The target is bacterial 1-deoxy-D-xylulose-5-phosphate synthase, possibly a single domain of it.

Target sequence: MTKSRIMYIEFKVDGLVGPARIGRVTFSKSGKTIYYRGKQFQSLKGSGFKANFYDVESGEEYWISGCRKDGDDTLYPGVPSVVEIDADVQEEYWTEIRGLPERAGEVQIGSRGKHTAGGREPE

Starting minibinder sequence: SELEEELESLDKEKRKVSSAIYTTYMIIEDGKKNGSLTEKQISELSSILNALEPIHMYYNGKMEDVFEKIIVAEQQ

This is the structural model for those sequences.
């Protein structure tokens, strides 16, 4: 019940950076399994080139890390990503992790204006 | 804590390797797209990526080991 953390979870597809989410995860007692959104992840034990965890059921690879105060969470520093922030962690993430309470209403990191319907940012 | 300091120290070194990998990867990809690199040059740069990969994997693995210890300690 107190075994949760807010983490950065990036699905690795073809490129070095893939689509990502910030969400609340839990851990097995041994710390070897991460649970998130009904999936179980285990470590690649350093064998992954661009990933550190894999989905136990599908074998799909992920980069899963702690959330940095500066928000630069991708495996490769300074490389932008578009990140969705799960609704249940939005306030805590912005306020406690990023130290930016004025942004607590934001639902993603990165630009989505070019790809949203109508071409306008929600207000 | 000693574990958190170790994790931070590993992260600093790992991020240097991560940056080198990204830079080298982008040089290769841009060179392929715009035709500015020969096949021999691409092969030589790819050899740099191949040399960096085990170092990167080493740091990622060490960081995961340290993080796992932190998680176990927090659950005590």
């Amino acid at each position: 019940m107190t075994k949760s953390r807010i983490m950065y979870i990036e699905f690795k597809v073809d490129g070095l950076v893939g689509p990502a989410r910030i969400g609340r995860v839990t851990f097995s007692k041994s710390g070897k399994t991460i649970y998130y959104r009904g999936k179980q992840f285990q470590s690649l034990k350093g064998s992954g080139f661009k990933a550190n965890f894999y989905d136990v059921e599908s074998g799909e690879e992920y980069w899963i890390s702690g959330c940095r105060k500066d928000g630069d969470d991708t495996l490769y520093p300074g490389v932008p990503s578009v990140v969705e922030i799960d609704a249940d962690v939005q306030e805590e993430y912005w306020t406690e992790i990023r130290g930016l309470p004025e942004r607590a209403g934001e639902v993603q990191i990165g630009s989505r204006g070019k790809h949203t319907a109508g071409g306008r940012e929600p207000e | 804590s000693e574990l958190e300091e170790e994790l931070e120290s590993l992260d600093k070194e790992k991020r240097k390797v991560s940056s080198a990998i990204y830079t080298t990867y982008m040089i290769i990809e841009d060179g392929k797209k715009n035709g500015s690199l020969t096949e021999k040059q691409i092969s030589e740069l790819s050899s740099i990526l191949n040399a960096l990969e085990p170092i990167h994997m080493y740091y990622n693995g060490k960081m995961e080991d340290v993080f796992e210890k932190i998680i176990v300690a927090e659950q005590q």

All structures and outcomes here are computed predictions, and none has been tested in the lab.

## Serine at 64

What happens with E64→S, on the binder's second helix? Predicted affinity rises, and this variant becomes the current lead. Serine keeps the hydrogen bond that glutamate makes to target S43, while binder E68 gains a salt bridge to target K45 and binder N60 leaves target W63. A short, neutral side chain may hold the same bond at less cost than a flexible, charged one.

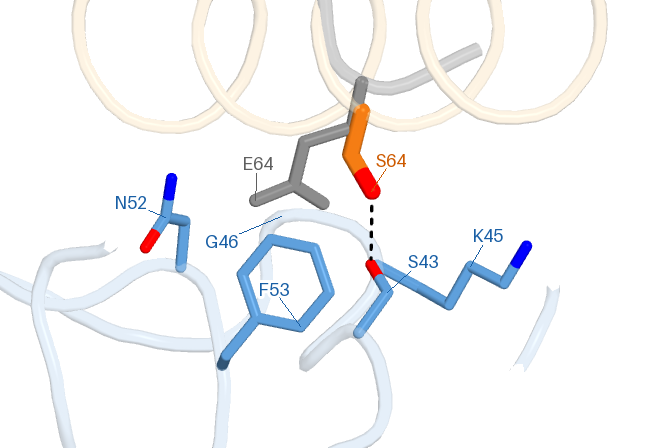
E64→S beside target S43, K45 and F53, with the old side chain in gray, the new one in orange and target residues in blue. Each close-up shows one of several predicted models, with close polar atoms joined by dashes; the text follows the consensus of the predictions, so the two can differ.

## Methionine at 71

Does I71→M, farther along that helix, help? No, predicted affinity falls. Isoleucine rests against target R5, F27 and G31, whereas methionine loses G31. The more flexible chain probably fits this surface less snugly, and I71 stays.

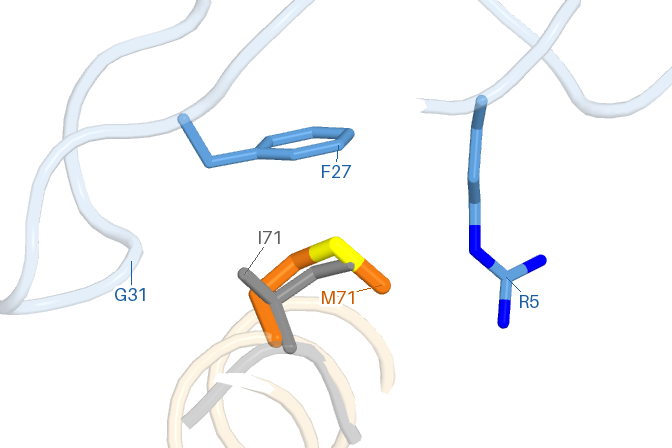
I71→M with target R5, F27 and G31.

## Lysine at 15

How does the conservative substitution R15→K fare on the first helix? It lowers predicted affinity. Arginine lies against target R68 and P77 and holds D72 through both a salt bridge and a backbone hydrogen bond. Lysine keeps only the salt bridge, suggesting that arginine's flat, hydrogen-bonding tip matters beyond its charge.

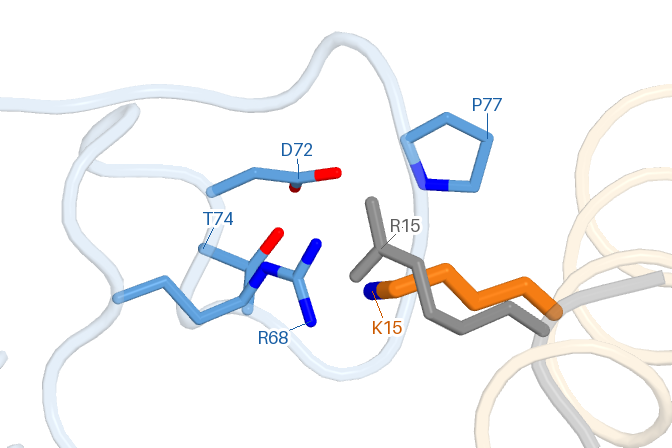
R15→K among target R68, D72 and P77.

## Lysine at 15, serine at 53

What about the pair R15→K/E53→S? Predicted affinity falls sharply. Lysine again retains just the bridge to target D72, and on the second helix, serine gives up glutamate's contact with target F49. Since R15→K alone does less harm, uncovering that aromatic ring likely adds to the loss.

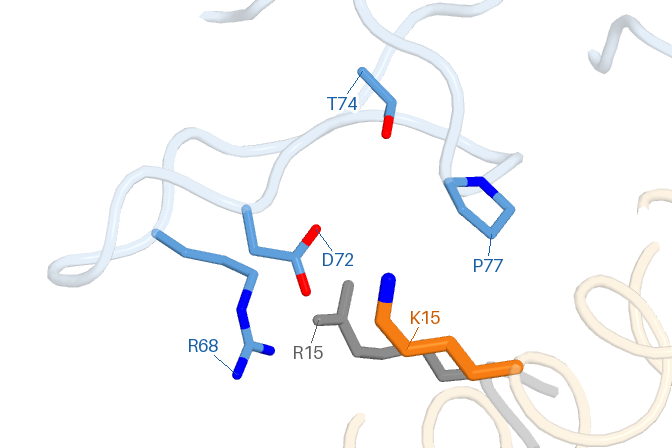
The R15→K half of the pair, near target R68, D72 and P77.

## Leucine at 57

Is M57→L, in the second helix, a useful exchange? The modelled affinity drops. Methionine stretches along the target loop from G46 to F49, while leucine touches G46, S47 and G48 but misses F49. Both are hydrophobic, so reach may be what separates them.

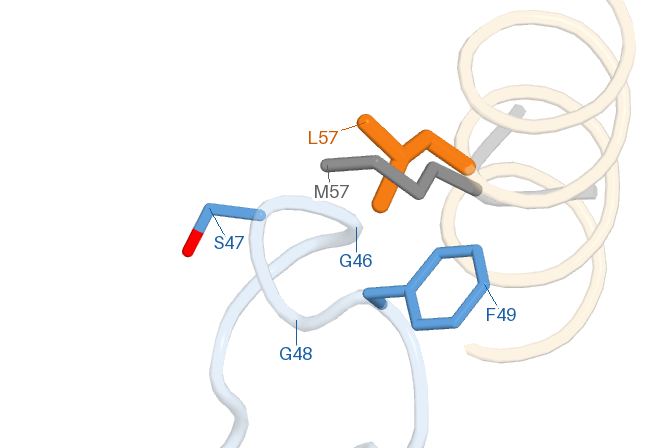
M57→L against the target loop from G46 to F49.

## Methionine at 18

What does S18→M do on the first helix? Predicted affinity holds about level, so the current lead keeps serine. The serine hydrogen-bonds to the backbone of target L75 and touches Y76. Methionine trades that bond for nonpolar contact with L75 while still meeting Y76, and the effects appear to cancel.

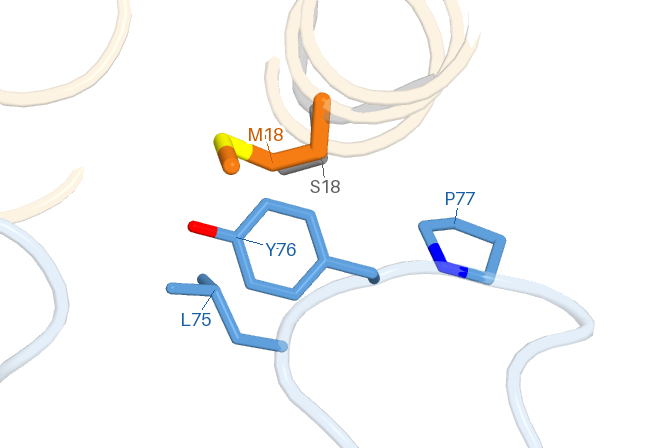
S18→M next to target L75, Y76 and P77.

## Glutamine at 14

And K14→Q, one helical turn earlier? Predicted affinity goes up, and Q14 joins S64 in the current lead. Lysine's hydrogen bond to the backbone of target L75 disappears, and glutamine only grazes W63 and L75, so the local contacts do not explain the gain. It may be indirect: binder R15 now bonds to the backbone of target T74, and binder N60 returns to target W63.

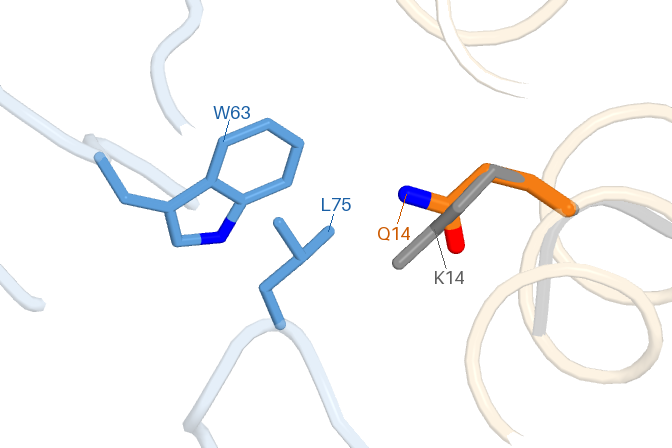
K14→Q near target W63 and L75.

## Valine at 53, lysine at 74

Does the second helix benefit from E53→V/E74→K? This variant is predicted to bind more weakly. Valine preserves the contact with target F49, but lysine replaces a salt bridge to target R5 with a positive charge close to that arginine. Repulsion is a plausible cause, though neither substitution is tested alone.

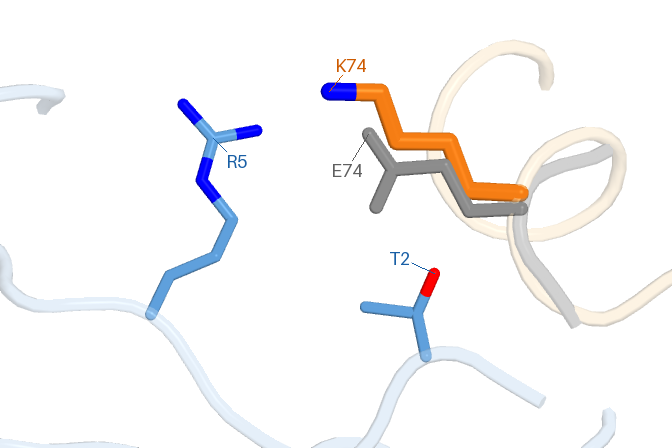
E74→K with target T2 and R5.

## Valine at 25, glutamine at 56

What comes of Y25→V/H56→Q, one substitution on each helix? Predicted affinity rises, and both enter the current lead. Valine touches target L16 as tyrosine does, with less bulk. Glutamine keeps histidine's contact with target L75 and adds F49. Binder Q14 and S18 also settle against target L75, and binder S19 against target P77. The helices may sit more closely overall, but the credit belongs to the pair.

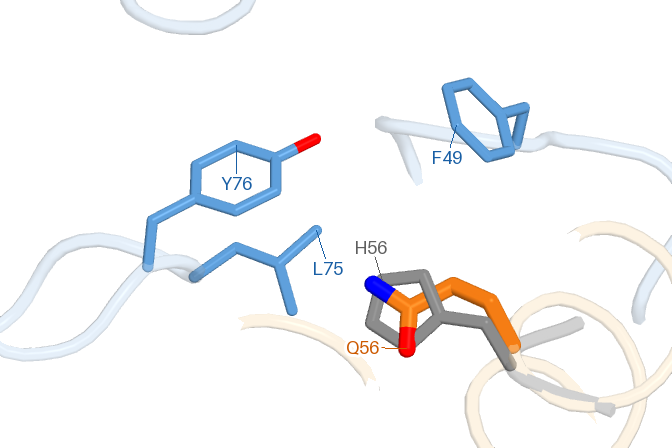
H56→Q among target F49, L75 and Y76.

## Tyrosine at 11, valine at 22

How does the first helix take D11→Y/Y22→V? The result is a fall in predicted affinity. At position 11, a salt bridge to target R68 becomes a simple packing contact, although binder E8 picks up a bridge to that arginine. At 22, tyrosine spans target L16, Y76 and V79, while valine reaches only Y76. The lost hydrophobic coverage could be costly, but either substitution may contribute.

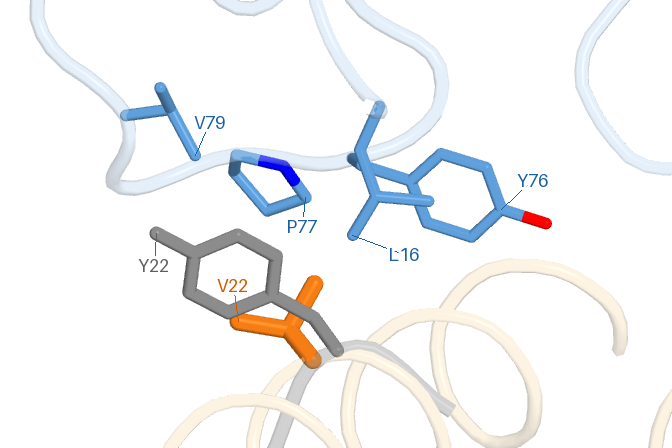
Y22→V beside target L16, Y76 and V79.

## Phenylalanine at 71

Would I71→F suit the far end of the second helix? Predicted affinity declines. In the current lead, isoleucine meets target R5 and F27, and phenylalanine extends this to M7, G31 and I34. However, binder F67 loses R5 and F27, and binder Q75 loses its bond to the backbone of target K29. The ring seems to win contacts at its neighbors' expense.

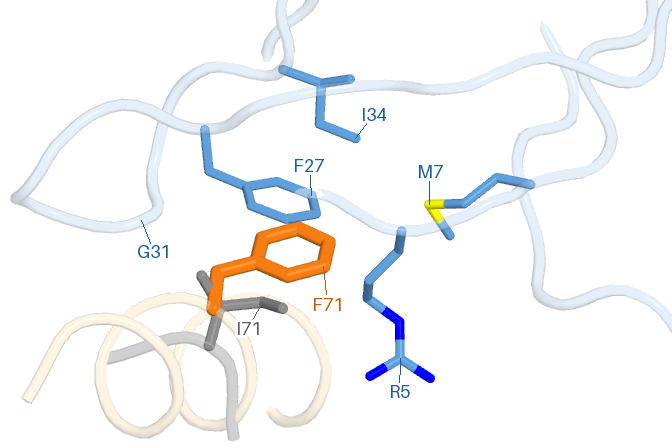
I71→F with target R5, M7, F27, G31 and I34.

## Tyrosine at 71

What if the substitution is I71→Y? Here too, predicted affinity falls. Tyrosine touches target F27 and G31 but lets go of R5, and binder Q75 no longer bonds to the backbone of target S28 and K29. Together with methionine and phenylalanine, this suggests that the site prefers isoleucine's compact, branched shape.

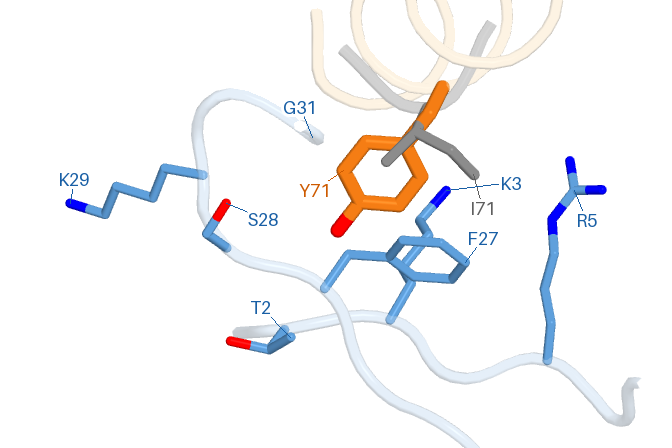
I71→Y near target R5, F27, S28, K29 and G31.

## Glutamine at 15, serine at 56

Where does R15→Q/Q56→S take the design? Toward lower predicted affinity. Glutamine at 15 loses the salt bridge to target D72 and the contact with P77, merely brushing R68. Serine at 56 hardly reaches target F49 and leaves L75 altogether. Both side chains look too short for their jobs, though their shares of the loss cannot be separated.

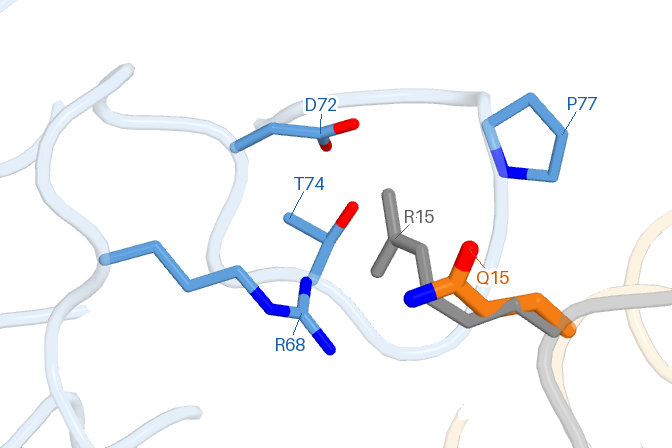
R15→Q facing target R68, D72 and P77.

## Isoleucine at 67

Can F67→I improve the second helix? Computed affinity goes down. Phenylalanine nestles against target R5, M7 and F27, whereas isoleucine makes no lasting contact with the target. Binder S64 also loses touch with target F53. Being hydrophobic is apparently not enough here without the ring's reach and broad face.

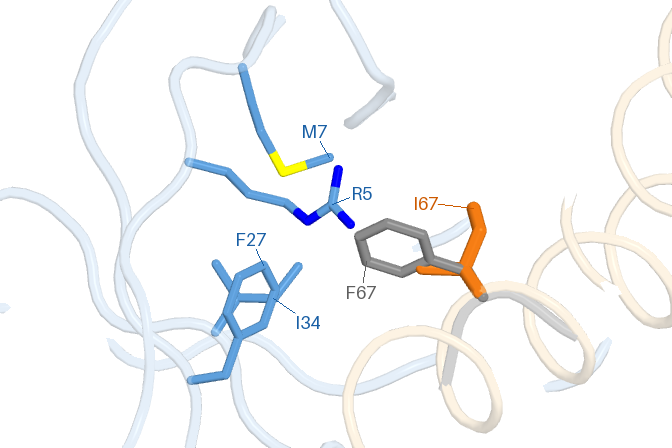
F67→I beside target R5, M7 and F27.

## Alanine at 72

What is the effect of V72→A, near the binder's C-terminus? Predicted affinity is essentially unchanged, and valine stays. Either side chain only skims target K29, S30 and G31, so trimming it probably removes little of value.

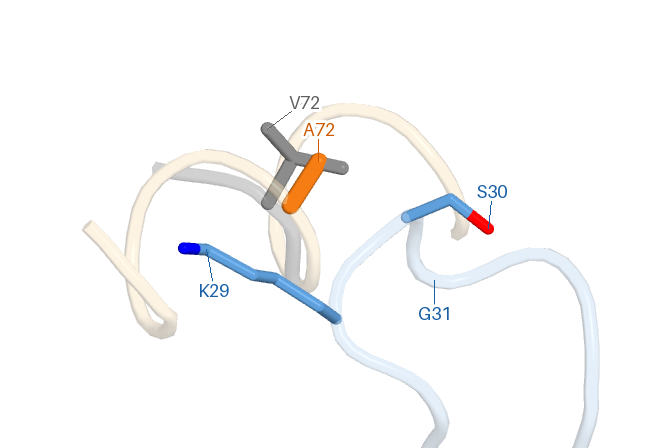
V72→A alongside target K29, S30 and G31.

## Alanine at 72, asparagine at 75

Does the combination V72→A/Q75→N shift things? Predicted affinity remains about the same, and the current lead stands. Alanine is still at the fringe of the interface. Asparagine preserves glutamine's hydrogen bonds to the backbone of target S28 and K29 and also leans on K29, so either amide seems able to serve.

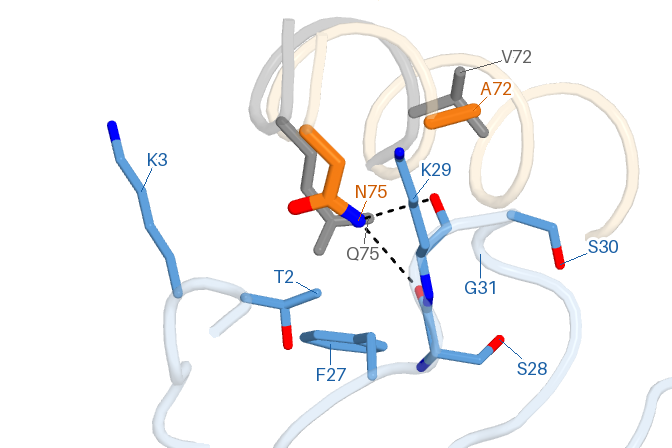
V72→A/Q75→N by the target stretch from F27 to G31.

## What the target asks of a binder

The best design overall carries K14→Q/Y25→V/H56→Q/E64→S. Its predicted affinity is far above that of the starting design, and its interface is modelled with confidence.

Final sequence: SELEEELESLDKEQRKVSSAIYTTVMIIEDGKKNGSLTEKQISELSSILNALEPIQMYYNGKMSDVFEKIIVAEQQ

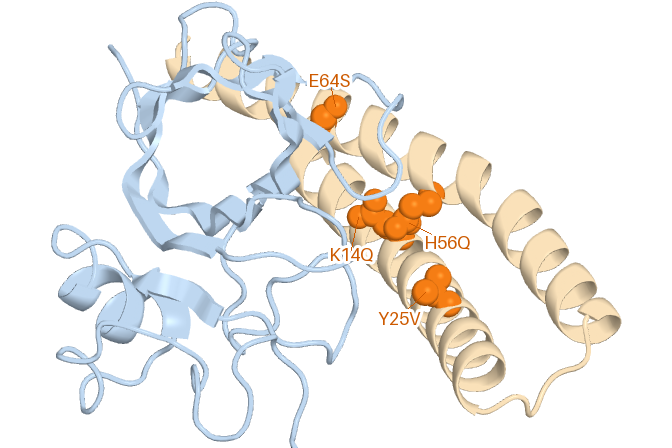
The final complex, with the target in pale blue, the binder in pale orange and the side chains that differ from the start as orange spheres.

On the binder's first helix, the predictions favor arginine at 15, which pairs with target D72 while lying against R68 and P77. They also favor glutamine over lysine at 14. D11, bridging to target R68, and the large ring of Y22, covering target L16, Y76 and V79, appear worth keeping, although they are only changed together.

On the second helix, the predictions favor side chains long enough to cover target F49: E53, M57 and Q56, the last arriving together with the smaller V25. A small hydrogen-bonding residue suits position 64. The target patch around R5 and F27 is best served by an aromatic ring at 67 and a compact isoleucine at 71, probably helped by a negative charge at 74. Positions 18, 72 and 75 tolerate the alternatives tried.

The changes to avoid, by these predictions, are shortening the side chains at 15, 57 or 67, putting a longer or bulkier one at 71, and probably placing a positive charge beside target R5.